Side-chain changes in a minibinder against ribosomal protein uS17

Target, small ribosomal subunit protein uS17 from Leptonema illini: MKERNKNLRIVQGRVVSDAMDKTRVILLETFYTHPKFRKIVKVSRRLKIHDERNESKKDDIVQAVETRPLSRQKRHRLFKIIQRGQI

Starting design, a 93-residue minibinder: SYREFFAGLSFEQQVELLRRLLRFAERTGEEDAILITRSLIRQVEEFRRAAAGNASEEVVRYQKSNFALTYQAIMNVFREHGLEGEALDYLQQ

The site on the target included a stretch around Arg9, Ile10 and Gln12, an exposed hydrophobic patch at Phe31, Tyr32 and Ile40, and a strand bearing Phe79, Lys80 and Ile82. The starting binder lay against it through helices 3 and 4 and the loop between them. All structures and effects on binding described here came from computational prediction, not from experiments.

Each mutant was made from, and compared with, the best design up to that point, called the template. Target residues are labelled as such, and all others belong to the binder.

(1) Ser39Val with Gln63Tyr was predicted to bind far worse than the starting design. In helix 3, Ser39 had hydrogen-bonded to the backbone of target Ile10, while Gln63 in helix 4 had rested against target Phe31. The mutant could not be placed reliably, so its contacts were unknown. Valine lacks a hydroxyl to make that bond, and tyrosine needs more room than glutamine; either could have been responsible. Neither change was kept.

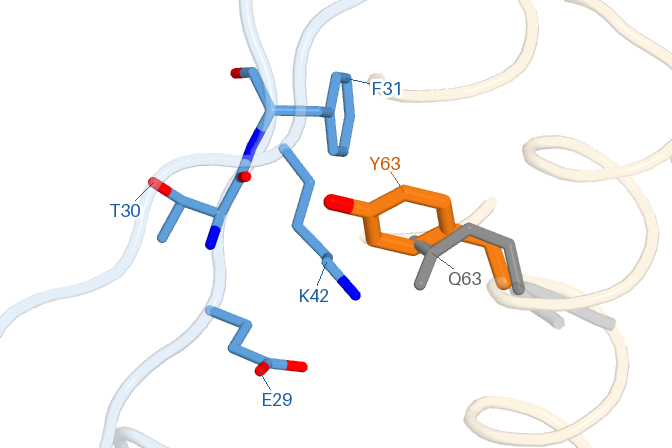
Gln63Tyr near target Glu29, Thr30, Phe31 and Lys42, with the old side chain gray, the new one orange and target residues blue. Each close-up shows one of several predicted models, with close polar atoms joined by dashes; the description keeps to bonds found in a majority of the models.

(2) Ser39Asn was predicted to improve binding. Whereas serine had bonded only to the backbone of target Ile10, asparagine bonded to the backbones of target Leu8 and Ile10 and packed against target Arg9 and Ile10. Leu35 also gained contact with target Phe79. An amide can both donate and accept hydrogen bonds, which probably suited this exposed stretch of main chain. The mutant became the template.

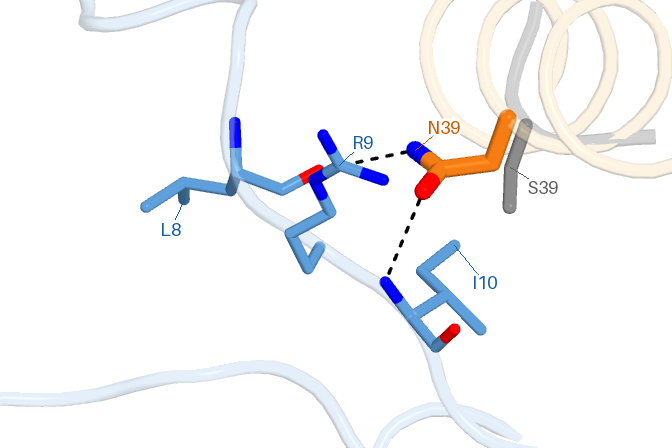
Ser39Asn beside target Leu8, Arg9 and Ile10.

(3) Arg42Lys with Ala51Asp, both in helix 3, was inferior by the score. Arg42 had packed against target Arg9 despite their like charges; lysine kept the charge nearby but lost the packing. Ala51 had grazed target Thr33 and Ile40, and aspartate grazed only Thr33. The lost packing or a new charge beside the hydrophobic patch may have been the cost. The template was retained.

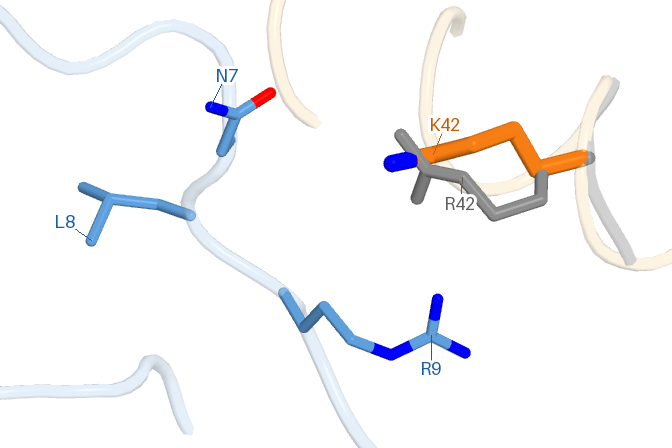
Arg42Lys near target Asn7, Leu8 and Arg9.

(4) The combination of Glu31Asp, Gln43Lys and Asn54Arg was predicted to bind more tightly. In the loop after helix 3, Asn54 had made no stable contact, but arginine packed against target Arg38 and hydrogen-bonded to its backbone, despite the like charge. In helix 3, Lys43 preserved the bond that glutamine had made to the backbone of target Ile10, and position 31 stayed off the target. Arg3 also gained a hydrogen bond to target Gln83. The longer reach of Arg54 was a plausible contributor, although it was not isolated. All three changes entered the template.

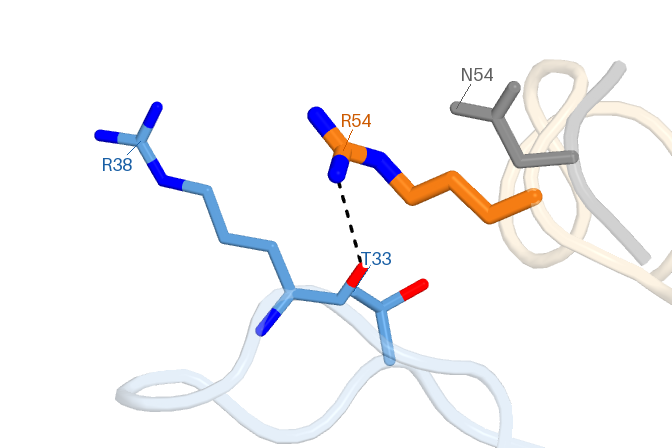
Asn54Arg with target Thr33 and Arg38.

(5) Leu35Glu, Arg54Asn and Ala73Val together were predicted to be very harmful, and were discarded. No dependable complex emerged. In the template, Leu35 of helix 3 had nestled against target Leu8, Ile10 and Phe79, where a carboxylate would probably be poorly accommodated. However, the mutant also removed the arginine that had engaged target Arg38 and enlarged Ala73, which had lain against target Ile82 from helix 4, so the cause remained open.

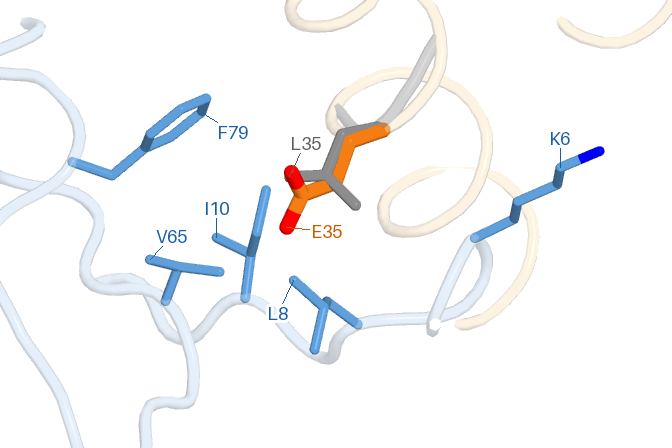
Leu35Glu, overlaid on the template's pose, among target Lys6, Leu8, Ile10, Val65 and Phe79.

(6) Val15Ile was predicted to be harmless but brought no gain. Neither side chain at this helix 2 position made lasting contact with the target, and the template stood.

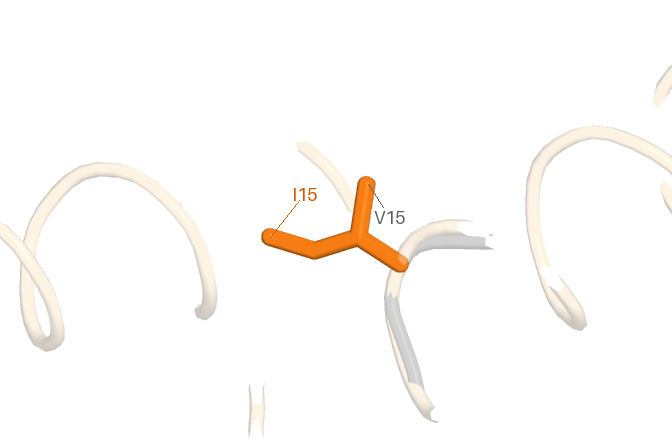
Val15Ile, with no target residue close enough to be drawn.

(7) Ala50Ile with Thr70Ser was superior by the score. Ala50 in helix 3 had made a backbone hydrogen bond to target Thr33; isoleucine instead packed against target Phe31, Tyr32 and Ile40. In helix 4, Thr70 had hydrogen-bonded to target Gln12, whereas serine bonded to target Gln63, and Asn66 picked up a backbone hydrogen bond with target Gln12. Packing was lost between Ile36 and target Lys80, Phe47 and target Ile40, and Leu69 and target Ile61. Better coverage of the hydrophobic patch, the rearranged polar bonds, or both may have outweighed these losses. The pair was carried into the template.

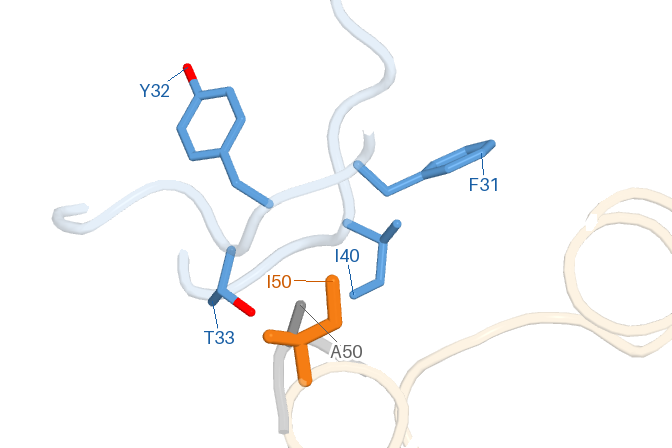
Ala50Ile beside target Phe31, Tyr32, Thr33 and Ile40.

(8) Val59Glu left predicted binding about the same. Valine in helix 4 had packed against target Phe31, while glutamate lay against target Ile40. Ile50 and Tyr62 also lost their packing with target Phe31, but Phe47 reached target Ile40 and Tyr62 packed against target Glu29. These exchanges may have offset one another. Valine was kept.

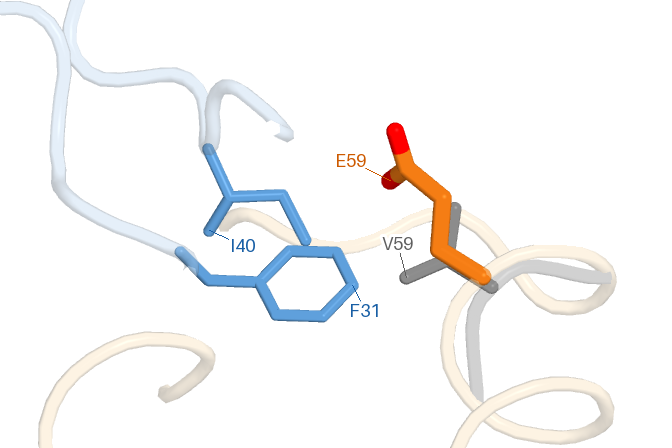
Val59Glu near target Phe31 and Ile40.

(9) Arg3Lys with Asp31Ser was neutral by the score and was not adopted. Arg3 in helix 1 had hydrogen-bonded to target Gln83, which lysine only brushed. Position 31 exchanged a glancing contact with target Lys6 for one with target Arg4, and Arg54 regained packing against target Arg38. The bond from Arg3 thus appeared dispensable.

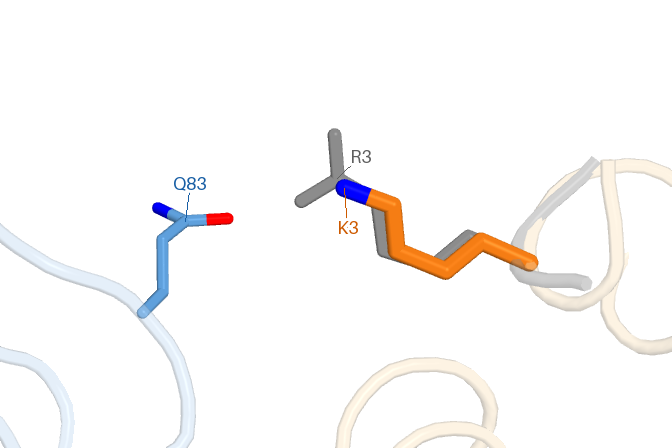
Arg3Lys beside target Gln83.

(10) Arg3Ser, Leu35Trp and Arg38Tyr in combination were predicted to bind much more weakly. Ser3 lost the bond to target Gln83. Trp35 kept leucine's contacts with target Lys6, Leu8, Ile10 and Phe79, adding packing against target Val65 and a hydrogen bond to the backbone of target Leu8. In helix 3, Tyr38 packed against target Lys6, where arginine had only skimmed target Lys6 and Asn7, and Glu46 formed a salt bridge with target Arg9. These mostly added contacts did not explain the decline, though the larger rings may have strained the fit. The template was unchanged.

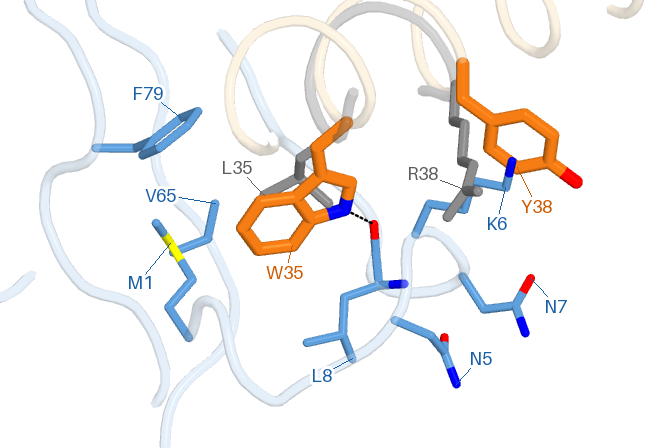
Leu35Trp and Arg38Tyr near target Lys6, Asn7, Leu8, Val65 and Phe79.

(11) Gln13Glu made no appreciable difference to predicted binding. It added a negative charge in helix 2, where neither residue engaged the target, and was not retained.

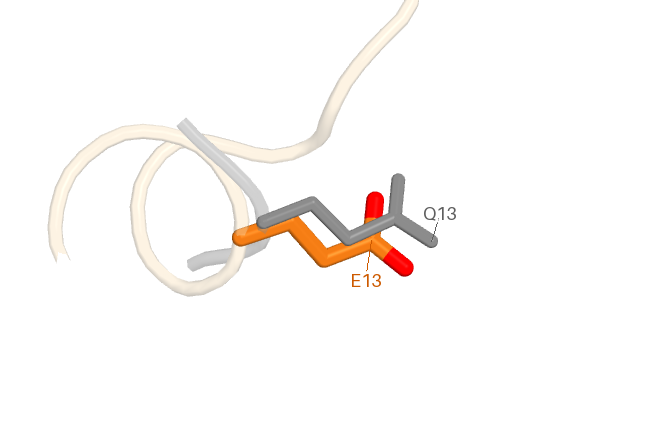
Gln13Glu, with no target residue in range.

(12) Val15Ile with Val59Glu was level with the template by the score. Position 15 again stayed clear of the target. Glu59 gave up valine's contact with target Phe31 and scarcely reached target Ile40, while Tyr62 packed against target Glu29. As with the single changes, there was no gain to carry forward.

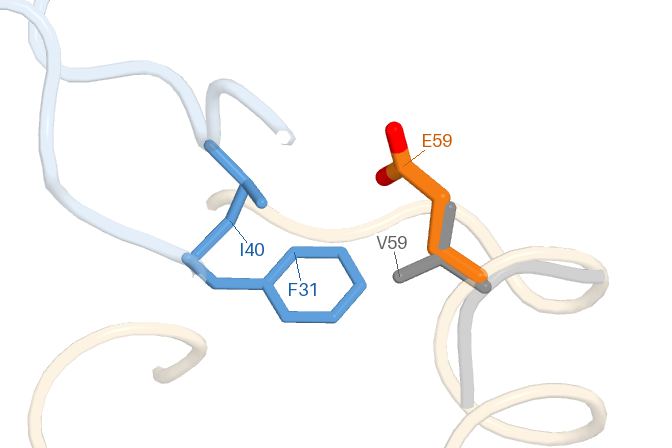
Val59Glu in the double mutant, near target Phe31 and Ile40.

(13) Glu30Gln was predicted to be harmless. It removed a charge from the loop before helix 3, which had no steady hold on the target at this position before or after. Glutamate stayed in the template.

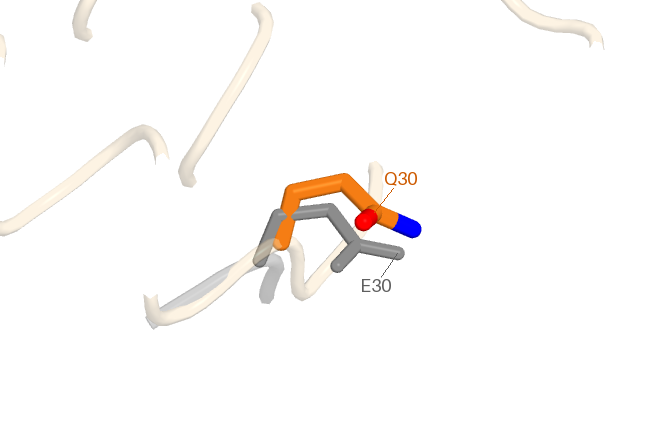
Glu30Gln, with no target residue near enough to show.

(14) Ala7Met, Arg49Glu and Val59Glu together were predicted to bind about as well as the template, and were set aside. Positions 7 in helix 1 and 49 in helix 3 formed no stable target contacts with either old or new residues. Glu59 again shifted from target Phe31 to Ile40, while Phe47 packed against target Ile40 and Arg54 against target Arg38. Position 59 seemed to tolerate a charge, perhaps because it lay at the rim of the patch.

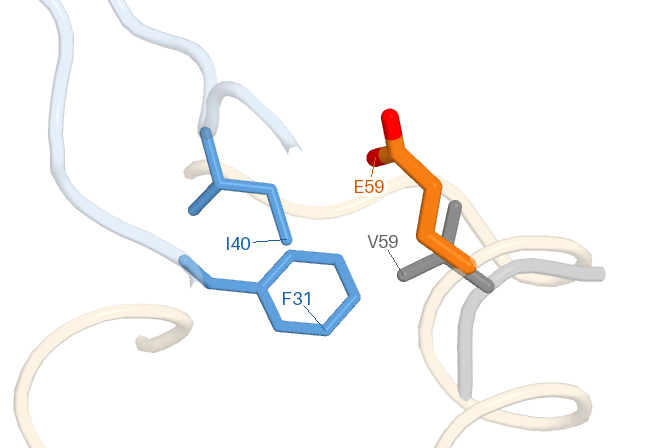
Val59Glu in the triple mutant, near target Phe31 and Ile40.

(15) Ala7Met alone had no clear effect on the score. The longer side chain found no more contact with the target than alanine had, and it was not kept.

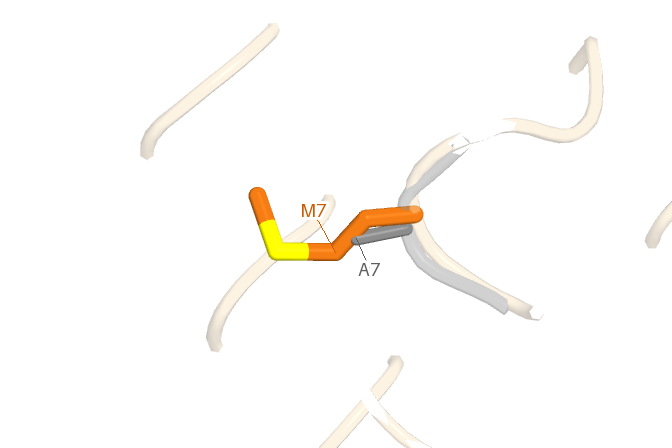
Ala7Met, with no target residue close enough to be drawn.

(16) Arg48Lys with Asp89Arg was predicted neither to improve nor to impair binding. The conservative change in helix 3 and the charge reversal in helix 5 both fell outside the interface. The template remained in place.

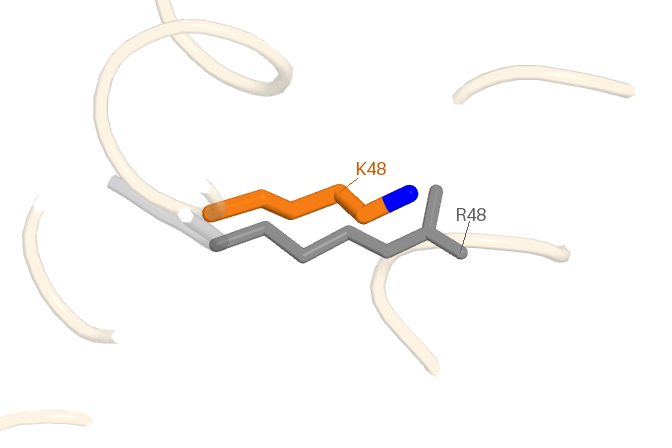
Arg48Lys, with no target residue in range.

(17) Ala7Met with Asn76Asp was comparable to the template by the score. Neither position 7 nor position 76, in helix 4, held the target before or after. Elsewhere, Ile36 replaced Asp32 in packing against target Lys80, and Leu69 met target Gln83. Both changes were dropped.

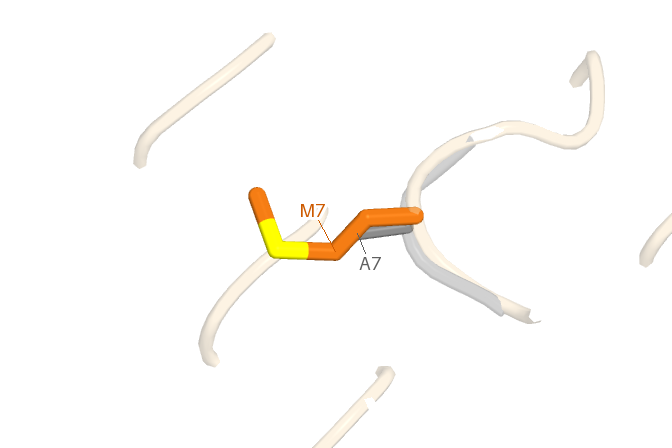
Ala7Met in the double mutant, with no target residue nearby to draw.

(18) Ile36Leu with Asn39Phe was predicted to impair binding severely. In helix 3, Leu36 kept isoleucine's contact with target Phe79 and added target Lys80. Phe39 packed against target Ile10 but lacked asparagine's bonds to the backbones of target Leu8 and Ile10 and its packing against target Arg9. Hydrogen bonds from Arg3, Lys43 and Asn66 to target Gln83, Ile10 and Gln12, respectively, also disappeared, although Ser70 bonded to target Gln12 and Leu69 touched target Gln83. A nonpolar ring probably disrupted the bonding along the target's main chain, but a share for Leu36 could not be excluded. The mutant was rejected.

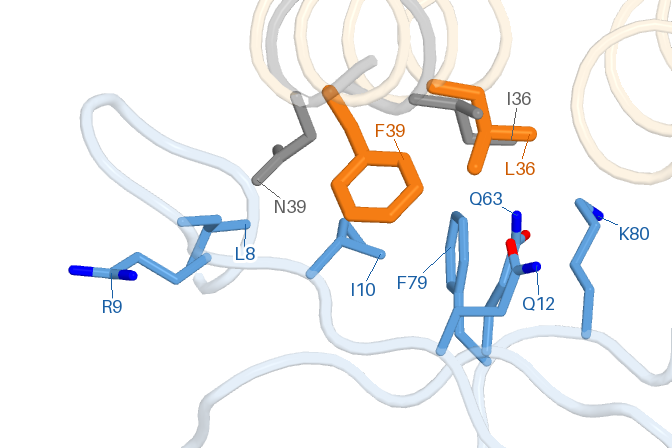
Asn39Phe and Ile36Leu near target Leu8, Arg9, Ile10, Gln12, Phe79 and Lys80.

(19) Asn39Trp was predicted to bind worse. Tryptophan still hydrogen-bonded to the backbone of target Ile10 and packed against target Ile10 and Gln12, but it lost asparagine's hold on target Leu8 and Arg9. Arg42 was no longer close to target Arg9, and Lys43 and Asn66 lost their bonds to target Ile10 and Gln12, while Ser70 gained one to target Gln12. The bulky indole apparently displaced its neighbours while replacing only part of the amide's bonding. Asparagine was retained.

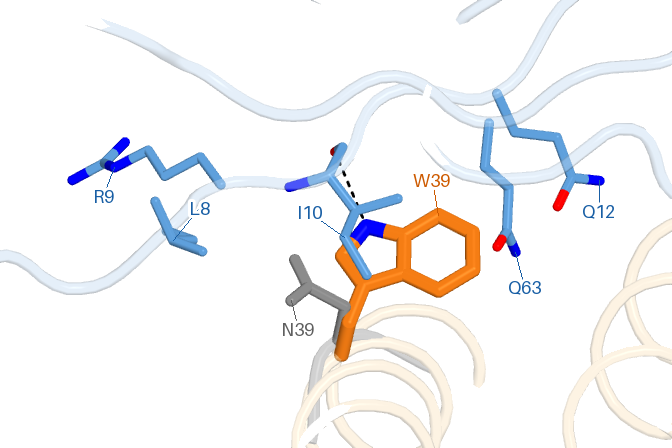
Asn39Trp near target Leu8, Arg9, Ile10, Gln12 and Gln63.

The best design overall was mutant 7, which carried Glu31Asp, Ser39Asn, Gln43Lys, Ala50Ile, Asn54Arg and Thr70Ser. It was predicted to bind far better than the starting design, with a confidently modelled interface.

Final design: SYREFFAGLSFEQQVELLRRLLRFAERTGEDDAILITRNLIRKVEEFRRIAAGRASEEVVRYQKSNFALSYQAIMNVFREHGLEGEALDYLQQ

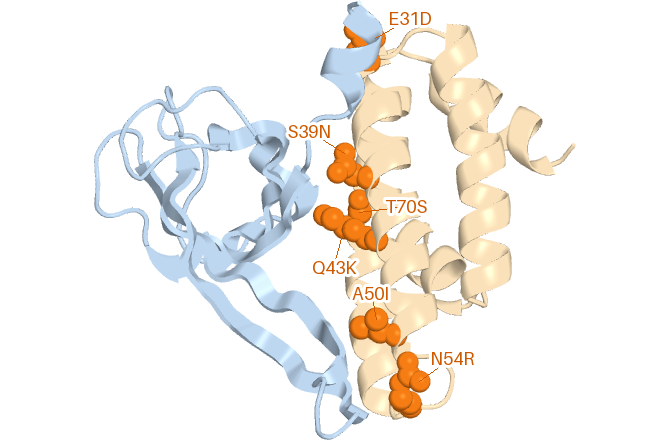
The final complex, with the target pale blue, the binder pale orange and side chains differing from the start as orange spheres.

The predictions favored a binder that hydrogen-bonded to the target's main chain at Leu8 and Ile10. A compact amide at position 39 did this best and was the only improvement isolated as a single change; glutamine or lysine at 43 added a further bond. Beside these, Leu35 and Ile36 supplied aliphatic packing around target Phe79, Asp32 paired with target Lys80, and Arg42 lay against target Arg9. The patch at target Phe31, Tyr32 and Ile40 was covered by hydrophobic Ile50 and Phe47, with support from Tyr62 and Gln63, while polar Asn66 and Ser70 engaged target Gln12 and Gln63. Ile50, Ser70 and Arg54 were favored only as parts of combinations, and Arg54 was not among the steady contacts of the final model.

The predictions argued against valine or aromatic rings at 39 and against glutamate or tryptophan at 35, although only Trp39 was tested alone. Position 59 tolerated glutamate, and changes confined to positions away from the interface brought no predicted gain.